Client: The target is L-rhamnose mutarotase from Actinomycetes, and the site is mostly helical, with some strand and loop. The binder is a nanobody, numbered sequentially rather than by an antibody scheme.

Target sequence: MPDPRDDRSETLAWRTRLLPGMEQEYTRVHRRIPEPVADALRAAGVVRWRIWRDGITLFHAIETTDGMAEMGRRMALRGAVDPEWDELIATMVDAAEGSYGSLPLVWGMDARRQFDGGSTAGSD

Starting nanobody: QLQLVESGGGLVQAGGSLRLSCTASGSVISMGWFRQGPGKEREFVAYILPLSGITYYADSVKGRFTISRDNAKNTLYLQMNSLKSEDTAVYYCAAKQGYYSPDPVWGKGTRVTVSS

Folding the sequences together gives this model.
């Protein structure tokens, strides 16, 4: 019988930050993103993408079929799908320090086991 | 793999000028500059939006630094004037390949030293 894959390898945590005052507008425009953008994300391998907001801090949980590096590569090769959407979001998101990069996994569990942040990555 | 190559760093006296360059080996949708001074955390310096050309600057460099981009050469510039000893840092280029990608690409950095 096959051993189920470690599902934490398919999920990424990402933290971003809004410019102060952009909380309401960001929430409003994300009620529904442009369908071509959503279609491009699905085609790049996104299974589920959820965003939580606490003040100006956004927390993303992203599940992909082939990992975030491959999803990012596919999106980059496709290029801008909706350039006006990209510019709109860029006016709301703080590109300053601390807004970039995925968060390292520290710990997780599911119904069957616990796992640490290093068990799926094979890092140093 | 996308690579970013910075150049233009060096030693300069206070009040002087330097121009930094960063060339990307492939398509990017935004580029910016960050710096890390001795014993300090990396901090934002400037970035430029891809289509509109709108620029943003940290307060500490406004009026002295100018960011620009040559899209034909896929090259980002930072013109640094009226340099101060506080500007001493390793300057890093950063770029995003896709807006929803969480992992920006960073250059290896170029050192700027401002002597009094």
């Amino acid at each position: 019988m096959p051993d189920p894959r470690d599902d934490r390898s398919e999920t990424l945590a990402w933290r971003t930050r809004l410019l102060p005052g952009m909380e309401q507008e960001y929430t409003r425009v994300h009620r529904r993103i442009p369908e071509p953008v959503a279609d491009a994300l699905r085609a790049a391998g996104v299974v589920r993408w959820r965003i939580w907001r606490d003040g100006i801090t956004l927390f993303h949980a992203i599940e992909t079929t082939d990992g975030m590096a491959e999803m990012g590569r596919r999106m980059a090769l496709r290029g801008a799908v909706d350039p006006e959407w990209d510019e709109l979001i860029a006016t709301m998101v703080d590109a300053a320090e601390g807004s970039y990069g995925s968060l390292p996994l520290v710990w997780g569990m599911d119904a069957r086991r616990q796992f640490d942040g290093g068990s799926t990555a094979g890092s140093d | 793999q996308l690579q970013l190559v910075e150049s233009g760093g060096g030693l300069v006296q206070a009040g002087g000028s330097l121009r930094l360059s960063c060339t990307a080996s492939g398509s990017v949708i935004s580029m910016g500059w960050f710096r890390q001074g001795p014993g300090k955390e990396r901090e934002f310096v400037a970035y430029i939006l891809p289509l509109s050309g709108i620029t943003y600057y940290a307060d500490s460099v406004k009026g002295r630094f100018t960011i620009s981009r040559d899209n034909a050469k896929n090259t980002l510039y930072l013109q640094m004037n009226s340099l101060k000893s506080e500007d001493t840092a390793v300057y890093y280029c950063a770029a995003k390949q896709g807006y929803y990608s969480p992992d920006p690409v960073w250059g290896k950095g170029t050192r700027v030293t401002v002597s009094s």

Consultant: All structures and binding effects here are predicted, not measured. Each trial mutates the working design, the best binder so far. The start has no reliable placement on the target, so its residues' contacts are unknown.

Client: Is predicted binding impaired by Tyr100Met with Asp103Tyr?

Consultant: Yes, impaired. The placement remains uncertain, and neither mutation can be blamed alone.

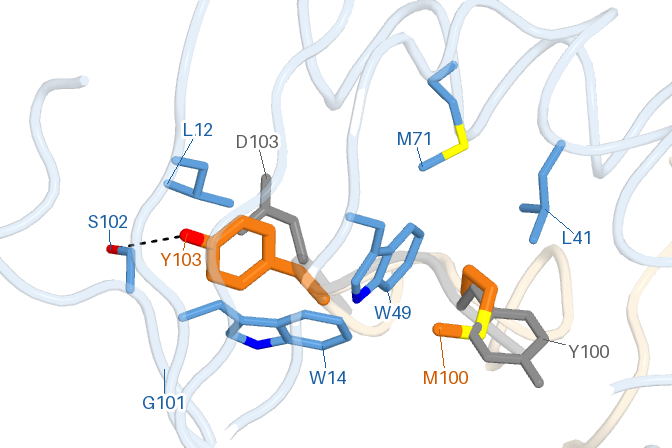
Tyr100Met and Asp103Tyr, with old side chains gray, new ones orange, and target residues, including Trp14, Leu41 and Trp49, blue. Throughout, dashed lines are the polar contacts of just the one model drawn; some don't hold up in repeat predictions, and the text doesn't count them.

Client: Say we put Asp103Ala into the binder. Gain, loss, or no real change?

Consultant: No real change is predicted, suggesting that the negative charge matters little here.

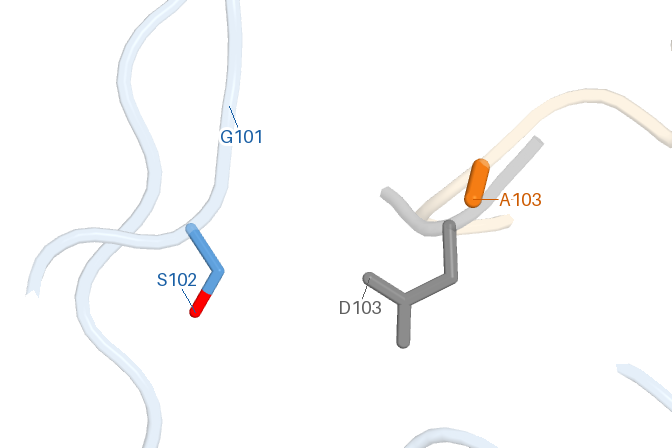
Asp103Ala, with target Gly101 and Ser102.

Client: Is modelled binding enhanced by Pro50Arg with Tyr100Phe?

Consultant: No, diminished, with no dependable contacts to explain why.

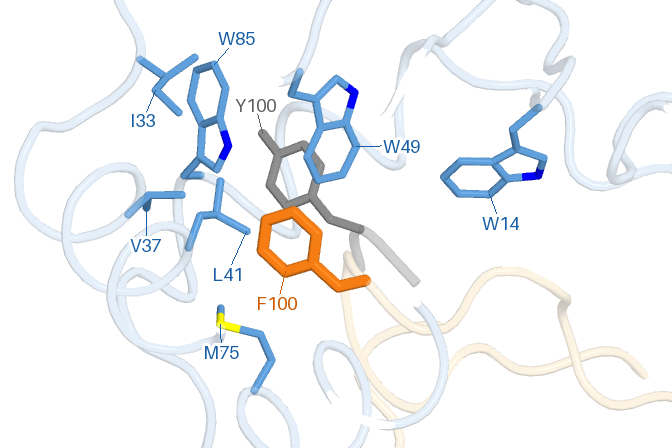
Tyr100Phe, with target Val37, Leu41, Trp49 and Trp85.

Client: Is predicted binding impaired by Tyr99Trp?

Consultant: No, it's preserved. A larger aromatic ring seems tolerated, but isn't carried forward.

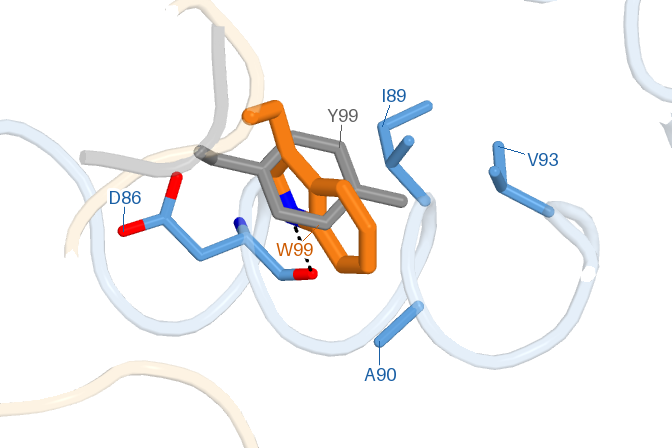
Tyr99Trp, with target Asp86, Ile89, Ala90 and Val93.

Client: Say we try Tyr99Glu instead. Gain, loss, or no real change?

Consultant: A predicted loss. Since tryptophan is tolerated, this position may prefer a ring to a negative charge.

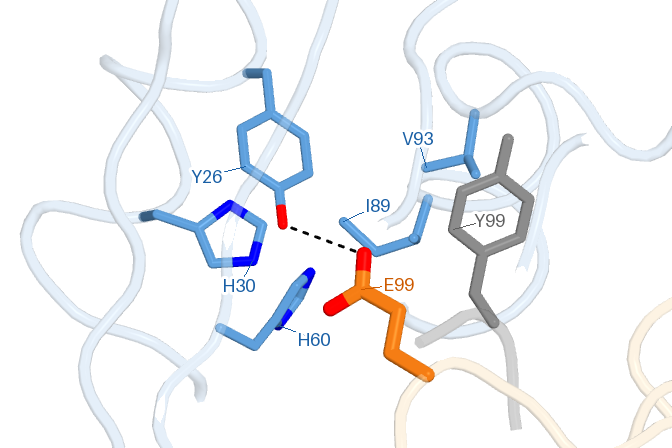
Tyr99Glu, the old binder overlaid on the new pose, with target Tyr26, His30 and Ile89.

Client: Is computed binding enhanced by Ser52Thr?

Consultant: No, diminished. Threonine adds a methyl branch, but the pose is too uncertain to show why that matters.

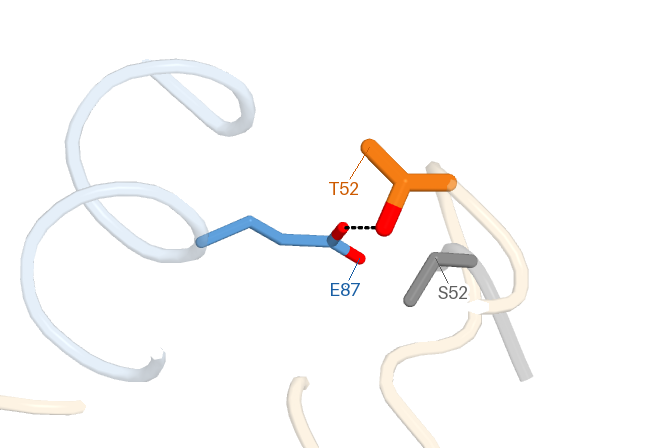
Ser52Thr, with target Glu87.

Client: Is predicted binding impaired by Tyr100Phe alone?

Consultant: Yes, impaired. Only the hydroxyl is removed, so it probably contributes, though no partner can be assigned in this pose.

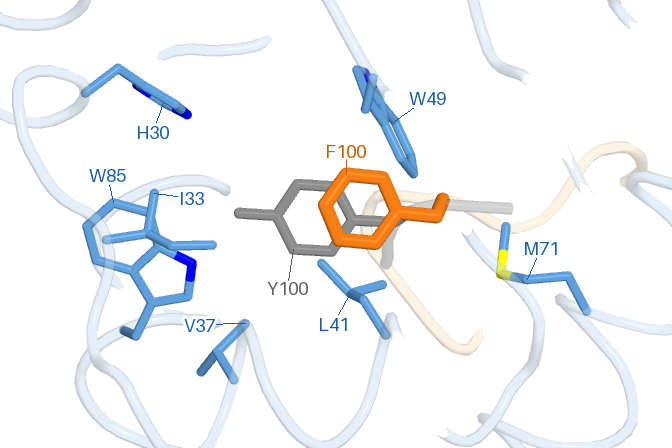
Tyr100Phe, with target Val37, Leu41, Trp49 and Trp85.

Client: Say we combine Pro102Leu and Pro104Ile. Gain, loss, or no real change?

Consultant: No real change is expected. Swapping both rigid prolines for larger hydrophobic residues leaves the placement unresolved.

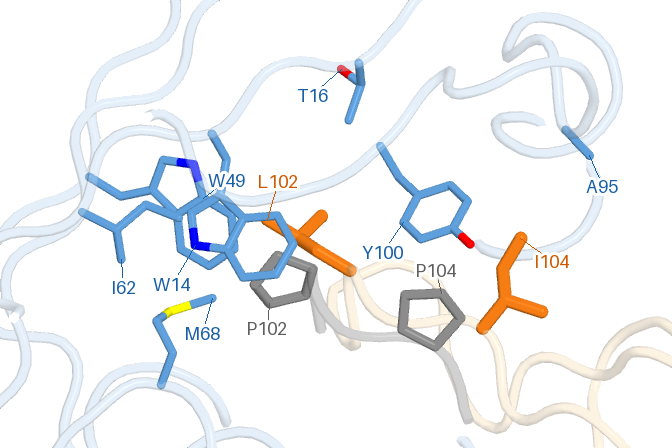
Pro102Leu and Pro104Ile, with target Trp14, Trp49 and Met68.

Client: Is modelled binding enhanced by Gln97Phe with Pro102Val?

Consultant: No, diminished. Either mutation could be responsible, and the structure offers no trustworthy explanation.

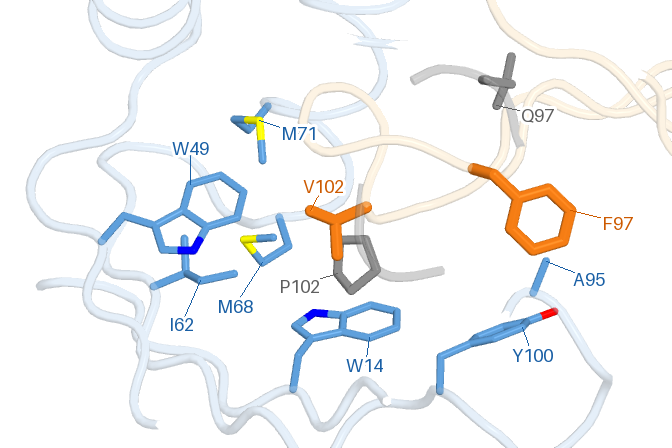
Gln97Phe and Pro102Val, with target Trp14, Trp49 and Met71.

Client: Is predicted binding impaired by Ser52Asn?

Consultant: Yes, impaired. Like threonine, asparagine adds bulk near the backbone, which may be unwelcome. The start remains the working design.

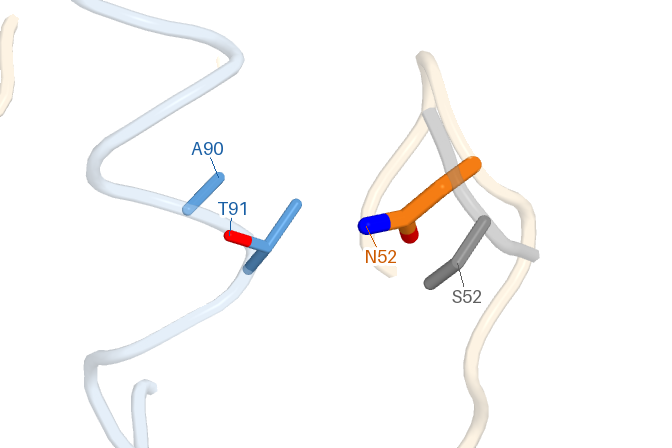
Ser52Asn, the old binder overlaid on the new pose, with target Ala90 and Thr91.

Client: Say we introduce Pro50Val. Gain, loss, or no real change?

Consultant: A predicted gain, and this becomes the working design. The binder now has a credible pose, with its Val50 backbone hydrogen-bonded to target Glu87. Proline lacks an amide hydrogen and restricts the backbone, so replacing it may let the loop engage that carboxylate. Arginine also frees the backbone, but its losing trial includes the unfavorable Tyr100Phe.

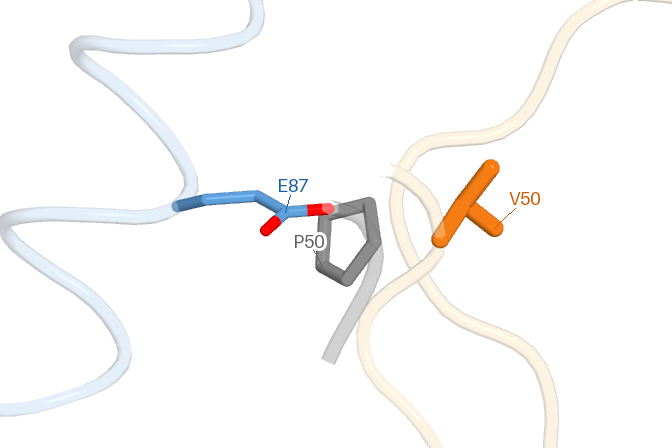
Pro50Val, the old binder overlaid on the new pose, with target Glu87.

Client: Binder Ile29 now rests against target Asp86, and binder Pro102 against target Gly72. Is predicted binding enhanced by Ile29Phe with Pro102Gln?

Consultant: Yes, enhanced, and both are kept. Phe29 spans target Asp86, Glu87 and Ala90, while Gln102 meets target Trp14 and Met68. Binder Tyr99 gains contact with target Ala90, though the Val50 hydrogen bond disappears. The broad ring may cover the helix better, and glutamine may relax its loop, but their contributions can't be separated.

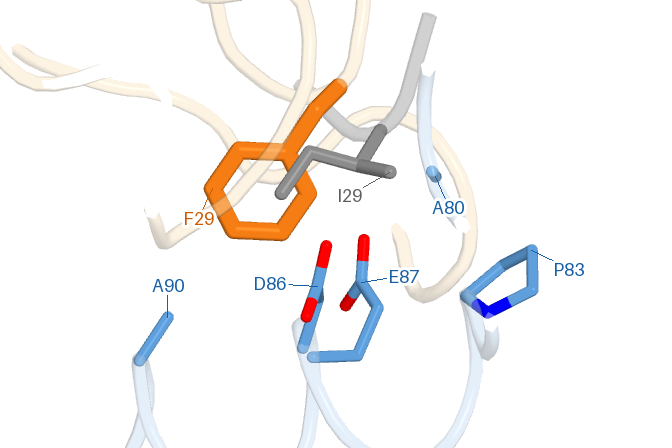
Ile29Phe, with target Asp86, Glu87 and Ala90.

Client: Binder Ser30 has no consistent partner, while Ser52 hydrogen-bonds to target Glu87 through backbone and side chain. Is modelled binding impaired by Ser30Arg with Ser52Lys?

Consultant: Not at all; it's enhanced, and both join the working design. Arg30 only grazes target Ala95. Lys52 keeps the backbone bond and lies against Glu87. Binder Phe29 loses contact with target Glu87, and binder Phe44 with target Ala96. Added positive charge may suit this acidic surface, and lysine is unbranched, unlike threonine and asparagine. Still, neither mutation earns the credit alone.

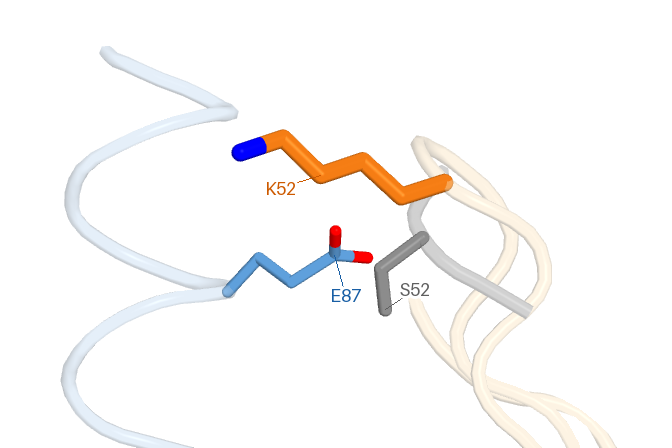
Ser52Lys, with target Glu87.

Client: Binder Phe29 touches target Asp86 and Ala90, and binder Ser101 touches target Ala76. Say we introduce Phe29Leu and Ser101Ile. Gain, loss, or no real change?

Consultant: A large predicted loss, so neither stays. Leu29 touches target Pro83 and Asp86 but not Ala90, while Ile101 contacts target Met75 and Ala76. The binder regains its Phe44 contact and Val50 bond, but loses the packing of Lys52 against target Glu87 and Gln102 against target Gly72. The missing ring, the bulkier isoleucine, or both may shift the loops.

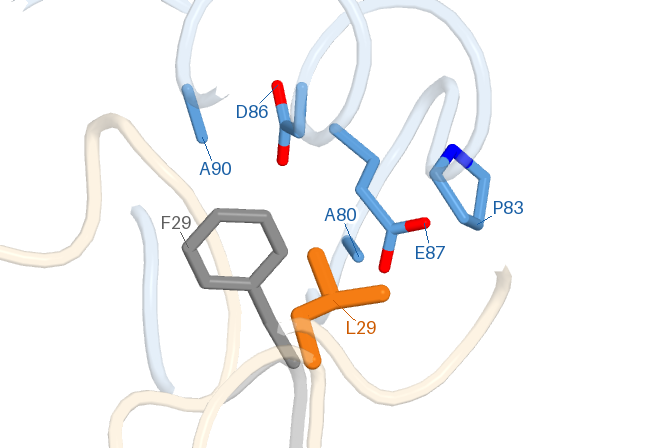
Phe29Leu, with target Pro83, Asp86 and Ala90.

Client: In the current working design, Gln102 sits against target Gly72 and Arg73, with a backbone-to-backbone hydrogen bond to Gly72. Is computed binding enhanced by Gln102Lys?

Consultant: No, essentially unaltered, so glutamine stays. Lysine makes the same contacts, probably because either side chain supports the backbone bond and offers similar packing.

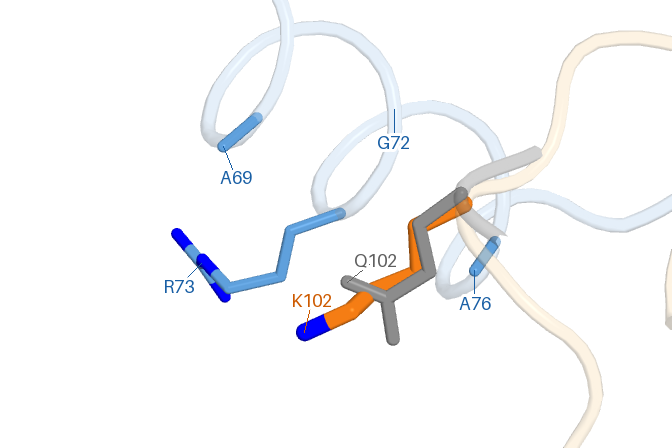
Gln102Lys, with target Gly72 and Arg73.

Client: Binder Leu49 nestles against target Glu87 and Ala90. Is predicted binding impaired by Leu49Ile?

Consultant: Yes, severely, and leucine stays. Isoleucine touches the same residues, so the contacts don't explain the loss. Branching closer to the backbone may spoil the fit.

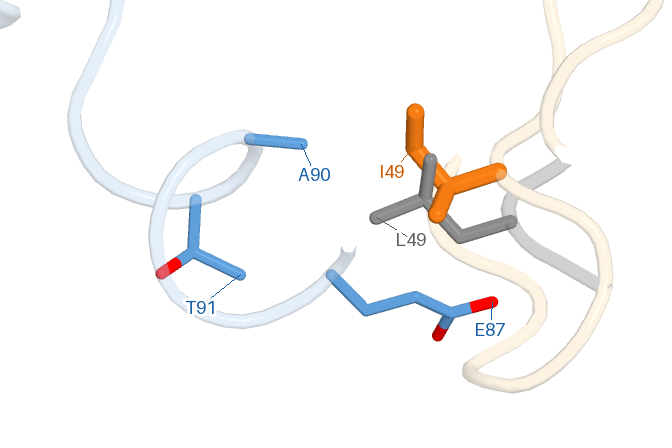
Leu49Ile, with target Glu87, Ala90 and Thr91.

Client: Binder Tyr100 sits among target Val37, Leu41, Trp49 and Met75, and hydrogen-bonds to target Trp85. Say we make Tyr100Phe in this background. Gain, loss, or no real change?

Consultant: A large predicted loss, so tyrosine stays. Phenylalanine keeps the hydrophobic neighbors but loses the Trp85 bond. Around target Glu87, binder Phe29 regains contact and Val50 its bond, while Lys52 loses its packing. The hydroxyl probably secures the ring in its pocket, consistent with this mutation's cost in the starting design.

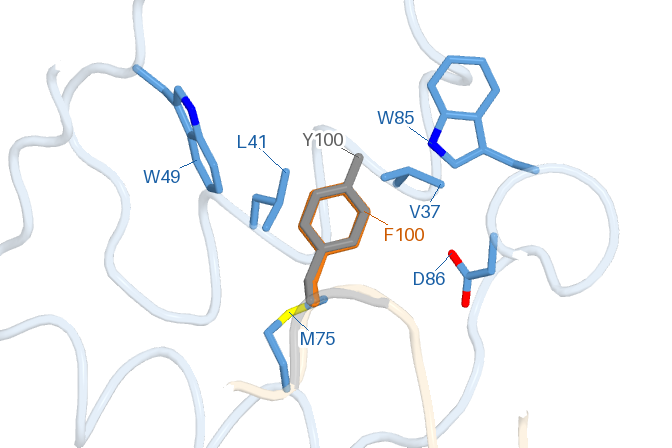
Tyr100Phe, with target Val37, Leu41, Trp49, Met75 and Trp85.

Client: Which design is best overall?

Consultant: The one carrying Ile29Phe, Ser30Arg, Pro50Val, Ser52Lys and Pro102Gln. Its predicted binding is far better than the start's, and its interface is confidently modelled.

Final sequence: QLQLVESGGGLVQAGGSLRLSCTASGSVFRMGWFRQGPGKEREFVAYILVLKGITYYADSVKGRFTISRDNAKNTLYLQMNSLKSEDTAVYYCAAKQGYYSQDPVWGKGTRVTVSS

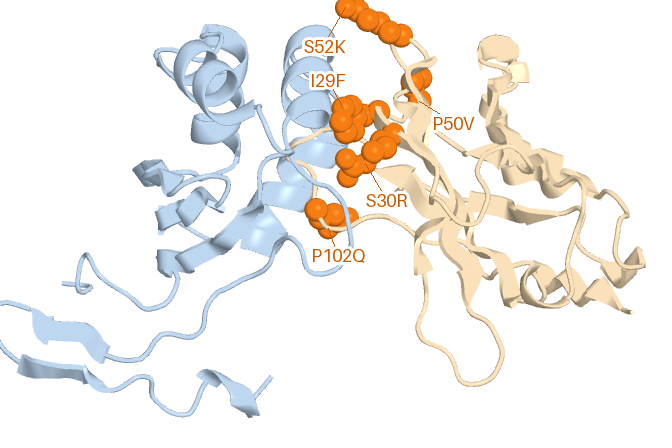
The final complex, target pale blue and binder pale orange, with side chains that differ from the start as orange spheres.

Client: What does this target want from a binder?

Consultant: The predictions favor tyrosine at binder position 100, its ring in a hydrophobic pocket and its hydroxyl bonded to target Trp85. Along the target helix bearing Asp86, Glu87 and Ala90, they favor binder Leu49 and probably aromatic rings at 29 and 99.

Target Glu87 accepts backbone hydrogen bonds from binder Leu51 and Lys52, in a loop that does better with valine than proline at 50. Positive residues at binder 30 and 52 are favored as a pair. At 102, glutamine and lysine both support the backbone bond to target Gly72.

The predictions argue against removing the binder's Tyr100 hydroxyl, putting isoleucine at 49, or combining Leu29 with Ile101. On the weaker evidence of uncertain poses, they also disfavor glutamate at 99 and threonine or asparagine at 52.